# Fitting a nanobody to a bacterial oxidase-domain protein

The site on this target, a bacterial pyridoxamine 5'-phosphate oxidase N-terminal domain-containing protein, posed a problem of mixed chemistry. Aromatic rings lay among charged side chains and exposed backbone, so a binder had to cover greasy surface without leaving polar groups unpaired. All complexes described here were modelled, and their binding outcomes were predicted rather than measured.

Target sequence: MTLDPQVDHRLRTEQNLWLATVRPNGTPHLVAIWFVWVAEKIYLCTGGDSVKVRNLTQNPQVSLALEDGTRPIVIEGLARPIDHPPAAVVDEFQRKYAWNIAGDDTYTQVIEIEPKRIRA

Starting nanobody: QVQLQESGGGLEQAGDSLRLSCAASGLTSSVNGIGWFRQAPGKEREFVAYIIWSNGNTYYTNSVKGRFTISRDNAKNTVYLQMNSLKPEDTAVYYCARAYSPGFSWYAEDYDYWGQGTQVTVSS

Co-folded model of the target and the binder:
């Protein structure tokens, strides 16, 4: 996937995205969350028993959007929990948010999202 | 490990002011937001206010805008809810809660860590 450099820049620098997941009963769930963009994938770090993790474990289809609807970036993708994030992911959370996710004992679940479509 | 402890609740008259405190421990300095929720008898927990720890950005439910102010003291790891112009409708148990990462949600289900609650009662 060849990505517009401006889209890549915004994914590396913007603070928040909105994450949409589907509950087991089919209803939508929408939350804002911190994220990093590494090796053309989105990574999140959150609580392992959270609603978003339960939802994406049952239905891995997710939609993501950056905050500015007048300059939209929308990502449709497949999410999965992973146990061992790549070192580059840990480094990028540290760079972007001053957050050492490897040392965090409360938000212990990393989610990897593989984009299937990026609309910008 | 994250621990949250509310304090400062009490009995007030309508029009009075009250400040709640949420002492937080185990937070990383730059990552978390803290929200206040309240629960009146027989009702569900309702979002009140939210502050992002790292940058101080704040959000409020409409019924408290202009009356309540959320703030933080990083040196004390404490979040405050200043409640002015109290109304009987503000009577509730007030909880502080930690959000997942910096995002906030109006839904209590998106908060993993909760304090024990502090009772606020406002009489006419």
């Amino acid at each position: 996937m060849t990505l517009d450099p401006q889209v890549d820049h915004r994914l590396r620098t913007e603070q928040n995205l909105w994450l949409a997941t589907v509950r087991p009963n089919g209803t939508p769930h929408l939350v804002a969350i911190w994220f990093v963009w590494v090796a053309e994938k989105i990574y999140l770090c959150t609580g392992g028993d959270s609603v978003k993790v339960r939802n994406l474990t049952q239905n891995p289809q997710v939609s993501l959007a950056l905050e500015d609807g007048t300059r939209p970036i929308v990502i449709e993708g497949l999410a999965r929990p992973i146990d061992h994030p790549p070192a580059a992911v840990v480094d990028e959370f540290q760079r972007k948010y001053a957050w050492n996710i490897a040392g965090d004992d409360t938000y212990t679940q990393v989610i990897e999202i593989e984009p299937k479509r990026i609309r910008a | 490990q994250v621990q949250l402890q509310e304090s400062g609740g009490g009995l007030e008259q309508a029009g009075d002011s009250l400040r709640l405190s949420c002492a937080a421990s185990g937070l990383t300095s730059s990552v978390n937001g803290i929200g206040w929720f309240r629960q009146a008898p027989g009702k569900e927990r309702e979002f009140v206010a939210y502050i992002i720890w790292s940058n101080g950005n704040t959000y409020y439910t409409n019924s408290v805008k202009g009356r309540f102010t959320i703030s933080r003291d990083n040196a004390k790891n404490t979040v405050y809810l200043q409640m002015n112009s109290l109304k009987p409708e503000d009577t509730a148990v007030y909880y502080c809660a930690r959000a997942y990462s910096p995002g906030f949600s109006w839904y209590a289900e998106d908060y993993d860590y909760w304090g024990q609650g502090t009772q606020v009662t406002v009489s006419s």

Numbering runs sequentially along each chain, not by an antibody scheme. At the start, binder V31 in CDR1 lay against target W34 and W99, while CDR3 supplied most other contacts. Each round applied replacements to the best design so far, the incumbent.

## Round 1

Swapping in Y100→N/S101→N gave a stronger predicted binder, which became the incumbent. In CDR3, Y100 had rested on target S50 and Y107; N100 kept the S50 contact and hydrogen-bonded through its backbone to target T46 and G47. Where S101 had only grazed the surface, N101 bonded to target K52 and the A32 backbone. Better polar pairing probably helped, though neither replacement was tested alone.

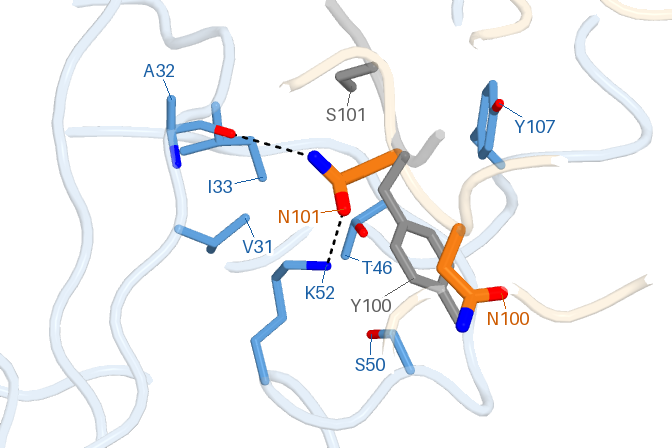
Y100→N/S101→N, with old side chains gray, new ones orange, and target residues including A32, T46, S50 and K52 blue. Dashes in these pictures mark polar contacts in a single prediction; a bond that most other predictions lack is treated as absent in the text.

## Round 2

Carrying R98→H/E109→R, the binder formed a much weaker predicted interaction than the incumbent and could not be placed reliably. In CDR3, R98 had made little contact, but E109 had formed a salt bridge with target R23 and touched target V51. Arginine there would set two positive charges together, a plausible penalty.

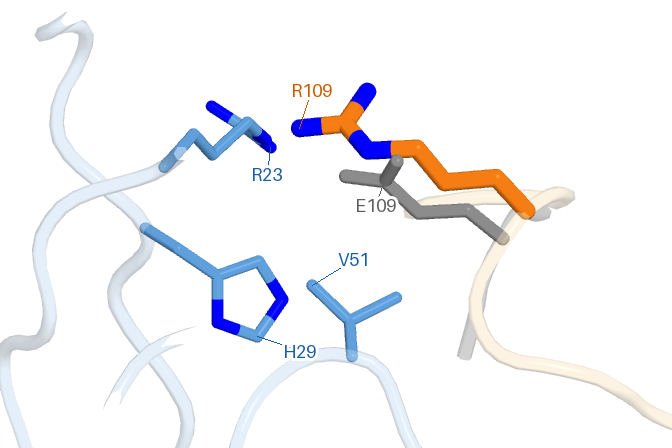
E109→R overlaid on the earlier pose, near target R23, H29 and V51.

## Round 3

The predicted effect of V31→T/S105→M on binding was strongly negative, and no dependable pose emerged. Binder V31 had nestled against target W34, W99 and Y107, whereas S105 in CDR3 was peripheral. Threonine preserves valine's shape but brings a hydroxyl, which may have suited those rings poorly.

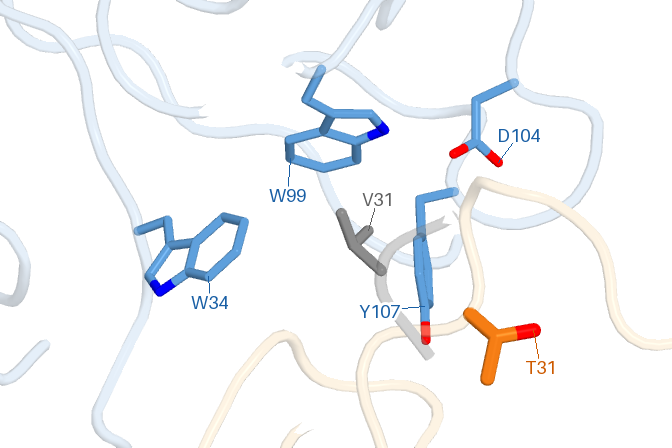
V31→T overlaid on the earlier pose, near target W34, W99 and Y107.

## Round 4

Introducing S30→K/D110→T left a far weaker predicted binder, with an uncertain pose. S30 in CDR1 had only brushed target W99, while D110 in CDR3 had hydrogen-bonded to target H29. Neutral threonine may have been a poor substitute for that carboxylate.

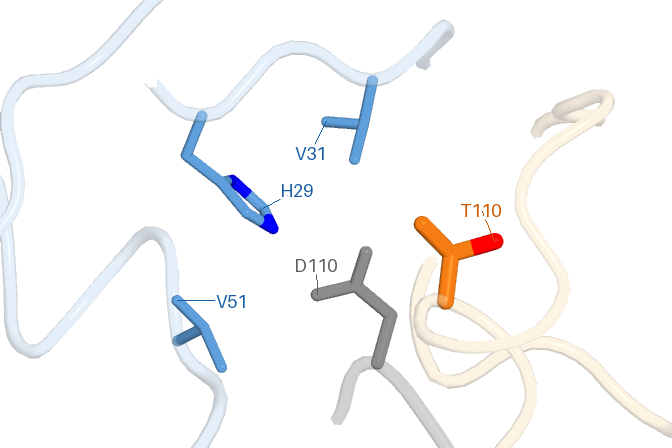
D110→T beside target H29, V31 and V51.

## Round 5

With S29→N/E109→S, the modelled interaction was much weaker than the incumbent's, and its geometry was unresolved. S29 in CDR1 had hydrogen-bonded to target D104 and lain against target T106 and Y107. Asparagine may have fitted less neatly, while serine at binder position 109 could not preserve the salt bridge.

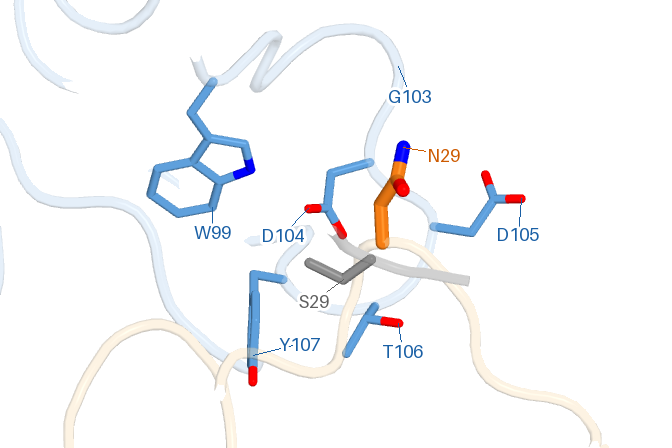
S29→N overlaid on the earlier pose, near target D104, T106 and Y107.

## Round 6

The computed effect of V31→I/N32→Y/W106→Y was strongly negative. Both CDR1 replacements added bulk near target Y107, and the CDR3 replacement shrank a ring that had rested on target W18. Crowding was one possible cause, but there was no trustworthy pose to confirm it.

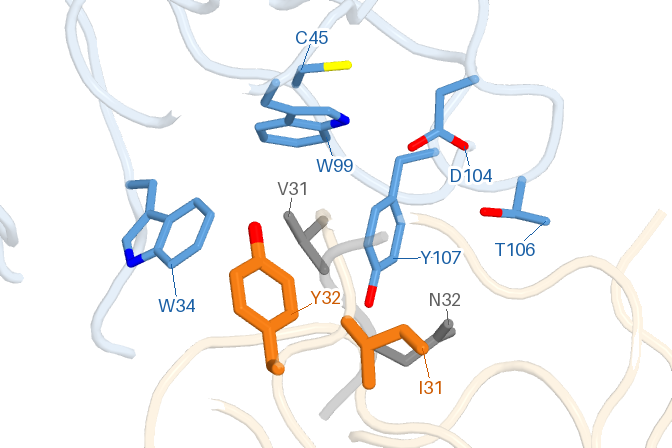
V31→I/N32→Y beside target W34, W99, T106 and Y107.

## Round 7

Swapping in V31→W/E109→V was predicted to leave a much weaker binder, and its placement was unclear. Tryptophan may have overfilled the space among the target's aromatic rings, while valine removed the charge that had paired with target R23.

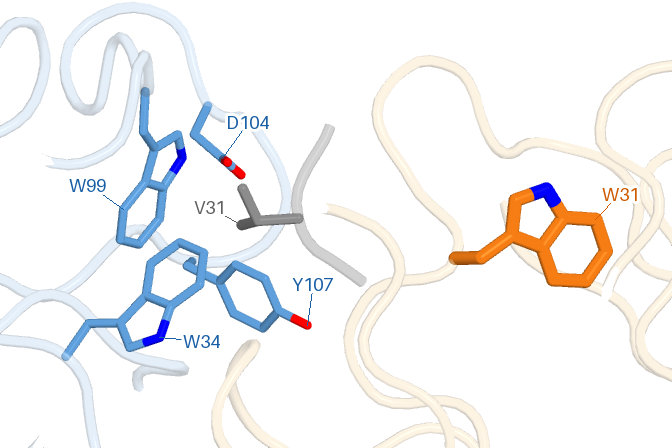
V31→W overlaid on the earlier pose, near target W34, W99 and Y107.

## Round 8

Carrying S54→Y/P102→G, the binder had a weaker predicted interaction than the incumbent and no settled pose. S54 in CDR2 had skimmed target W34, whereas P102 in CDR3 had pressed against target W34, W99 and Y107. Glycine probably sacrificed both packing surface and loop rigidity.

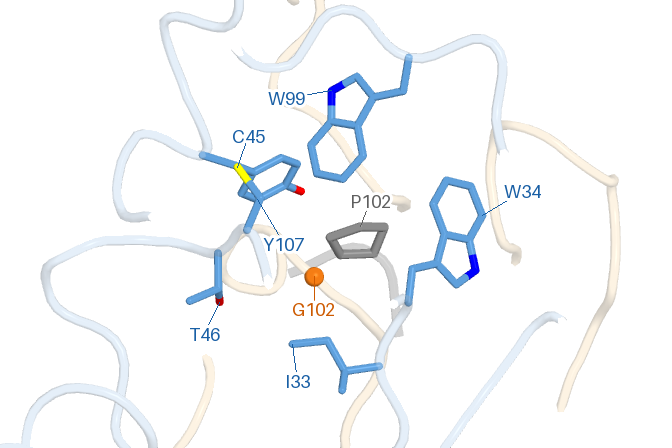
P102→G overlaid on the earlier pose, near target W34, W99 and Y107.

## Round 9

The effect of R98→K/E109→I on predicted binding was strongly negative, leaving the new contacts undetermined. Lysine conserved the charge at a marginal binder position. Isoleucine could not pair with target R23, which made it the likelier cause.

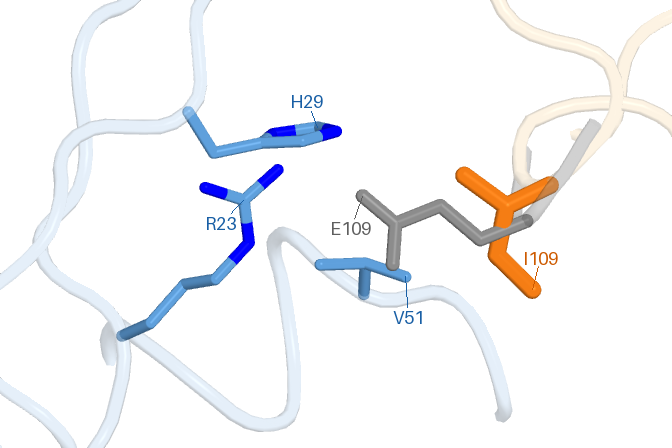
E109→I beside target R23, H29 and V51.

## Round 10

Introducing S29→R/S105→N gave a weaker predicted binder that could not be positioned with confidence. Binder S105 had scarcely reached target V31. Although arginine at binder position 29 could in principle pair with target D104, it may have been too long for the place serine occupied.

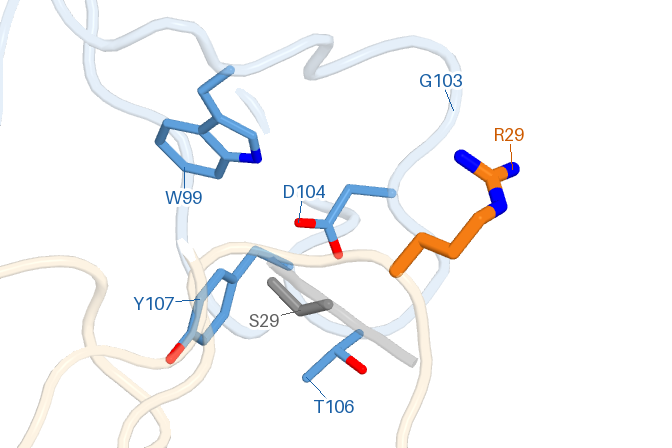
S29→R beside target D104, T106 and Y107.

## Round 11

With V31→M/E109→D, the computed interaction fell far below the incumbent's, and the pose was unreliable. Aspartate kept the negative charge but may have fallen short of target R23. Equally, the longer, flexible methionine may have fitted the target's rings less well than valine.

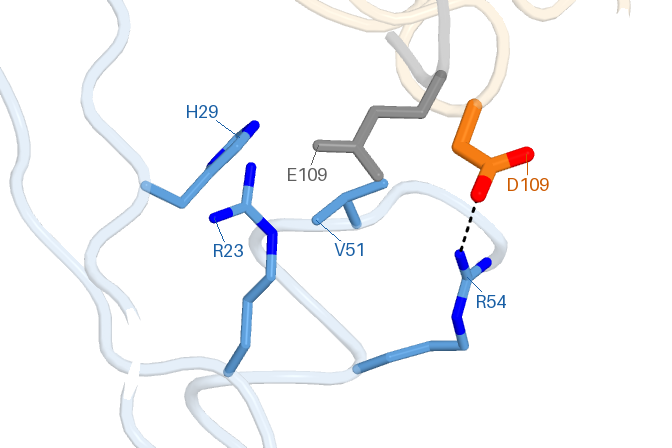
E109→D beside target R23, H29, V51 and R54.

## Round 12

The predicted effect of P102→S/E109→T was negative, with no clear docking arrangement. These replacements removed both the proline that had met the target's aromatic cluster and the charge facing target R23. The old contacts did not explain why the loss was milder than in other rounds replacing binder E109.

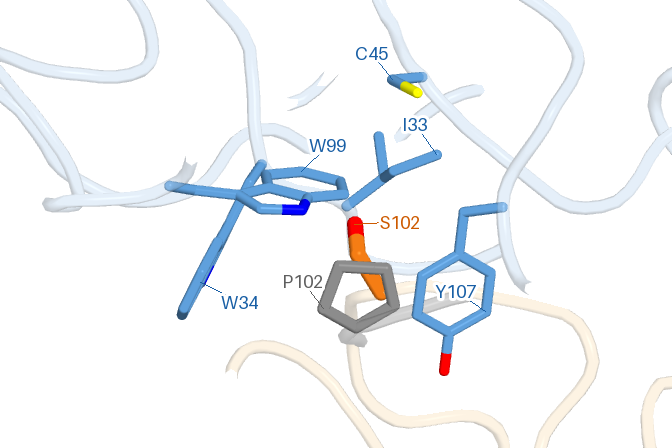
P102→S beside target W34, W99 and Y107.

## Round 13

Swapping in N55→L/D110→F left a far weaker predicted binder of uncertain orientation. N55 in CDR2 had only grazed target W34. Phenylalanine could not reproduce the hydrogen bond to target H29, and as in round 4, losing the carboxylate was a plausible cost.

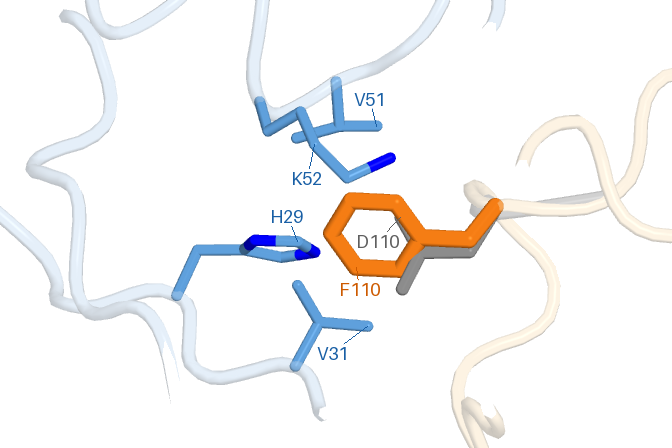
D110→F overlaid on the earlier pose, near target H29, V31, V51 and K52.

## Round 14

Carrying N101→S/G103→K/W106→F, the binder formed a much stronger predicted interaction and became the incumbent. In CDR3, G103 had hardly touched the target; K103 hydrogen-bonded to target N16 and lay along A32, I33 and W34. Binder Y107 also gained contact with target V31.

Meanwhile, binder S101 lost the asparagine's hydrogen bonds, and F106 made no steady contact where tryptophan had met target W18. Lysine, with its greasy stem and polar tip, therefore seemed the likeliest contributor, though it was not isolated.

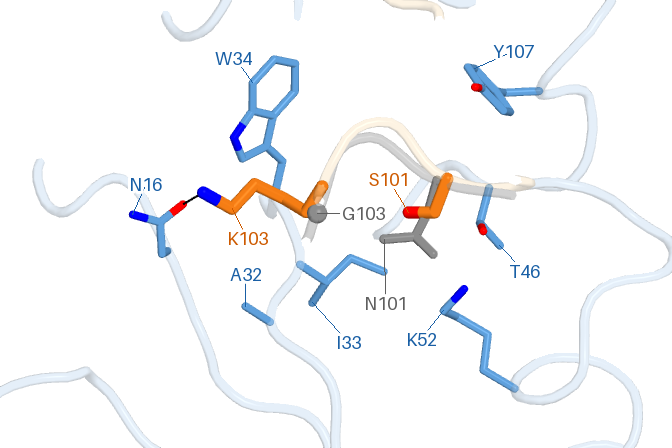
N101→S/G103→K beside target N16, A32, I33, W34 and K52.

## Round 15

The computed effect of R98→K/A99→N was positive, and both CDR3 replacements were carried forward. Binder position 98 remained marginal, N99 lacked alanine's backbone hydrogen bond to target Y107, and binder K103 gained packing against target N16. These small shifts did not clearly explain the improvement.

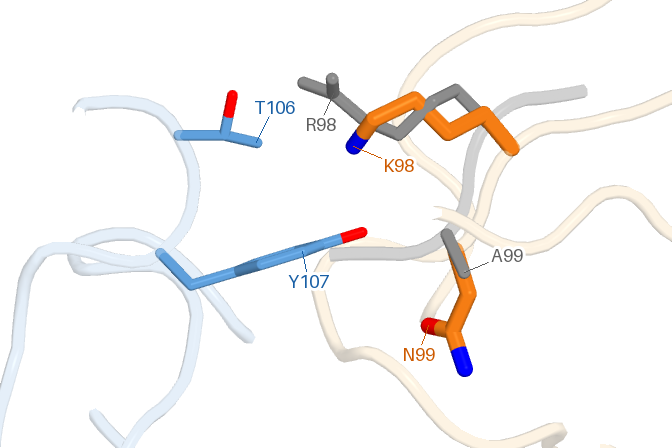
R98→K/A99→N beside target T106 and Y107.

## Round 16

Introducing N32→H/K98→R gave a stronger predicted binder and a new incumbent. In CDR1, H32 settled against target Y107, which asparagine had only brushed. The restored binder R98 stayed peripheral, so contact between the two rings was the more plausible explanation.

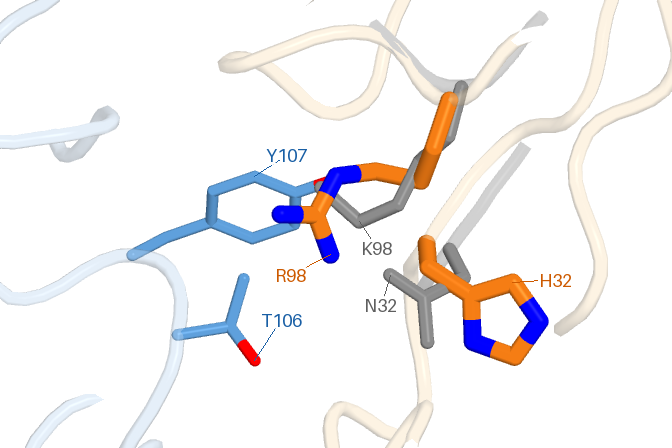
N32→H/K98→R beside target T106 and Y107.

## Round 17

With H32→Y/N100→K/K103→G, the modelled interaction was weaker than the incumbent's. Binder Y32 still met target Y107, but K100 lost hydrogen bonds to target T46 and D49, and G103 lost the bond to target N16 and most of lysine's packing. Binder Y107 also lost its bond to the target L30 backbone. New contacts from binder F104 and S105 to target A32 and V31 apparently did not compensate.

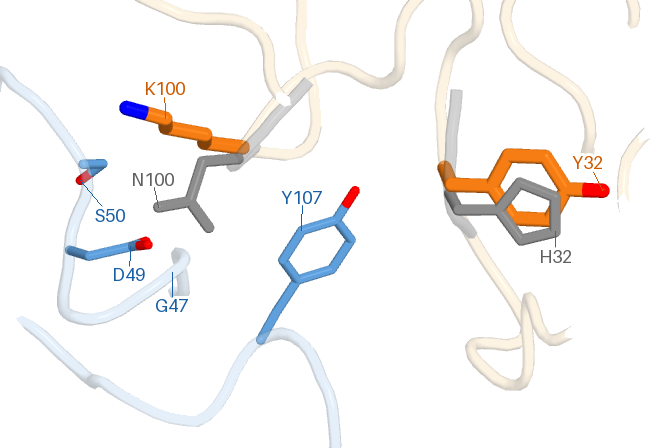
H32→Y/N100→K beside target G47, D49, S50 and Y107.

## Round 18

The predicted effect of N55→D/N100→K was negative. Binder position 55 stayed at the fringe of target W34. Binder K100 retained the backbone bonds to target T46 and G47, but touched target D49 without asparagine's hydrogen bond. That bond was missing in both lysine variants, suggesting that a well-placed amide mattered more than an opposite charge.

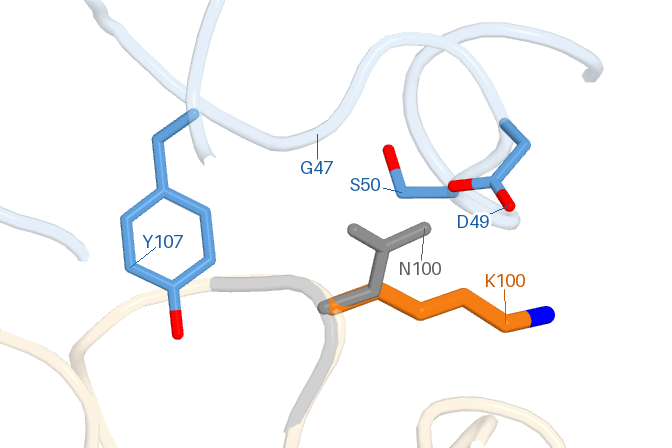
N100→K beside target G47, D49, S50 and Y107.

## What the target wanted

The best design came from round 16 and was predicted to bind far better than the start. It carried N32→H/A99→N/Y100→N/G103→K/W106→F, with binder positions 98 and 101 back at their original residues.

Final sequence: QVQLQESGGGLEQAGDSLRLSCAASGLTSSVHGIGWFRQAPGKEREFVAYIIWSNGNTYYTNSVKGRFTISRDNAKNTVYLQMNSLKPEDTAVYYCARNNSPKFSFYAEDYDYWGQGTQVTVSS

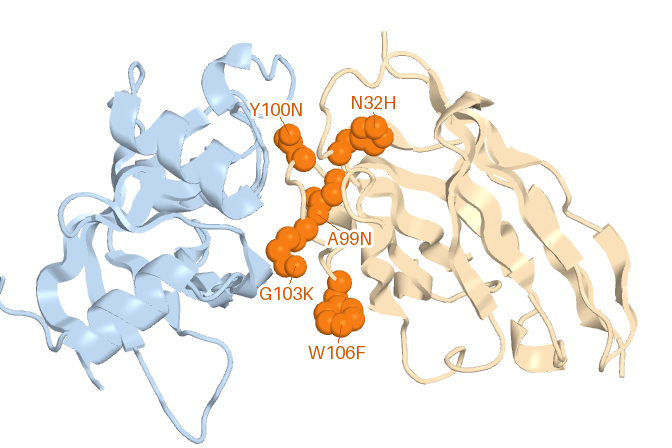
The final complex, with the target pale blue, the binder pale orange, and side chains that differ from the start as orange spheres.

Because replacements always came in groups, individual preferences remained inferences. Around target W34, W99 and Y107, the predictions favored compact nonpolar side chains at binder V31 and P102, with a ring at position 32. They also favored small polar residues, with binder S29 facing target D104, N100 facing target D49 and the neighboring backbone, and S101 bonding to target T46 and K52 in the final model. Binder K103 supplied the reach to target N16, while acidic E109 and D110 paired with target R23 and H29.

The predictions argued against enlarging binder S29 or V31, making V31 polar, removing the proline at 102, placing lysine at 100, or replacing either acid at 109 and 110.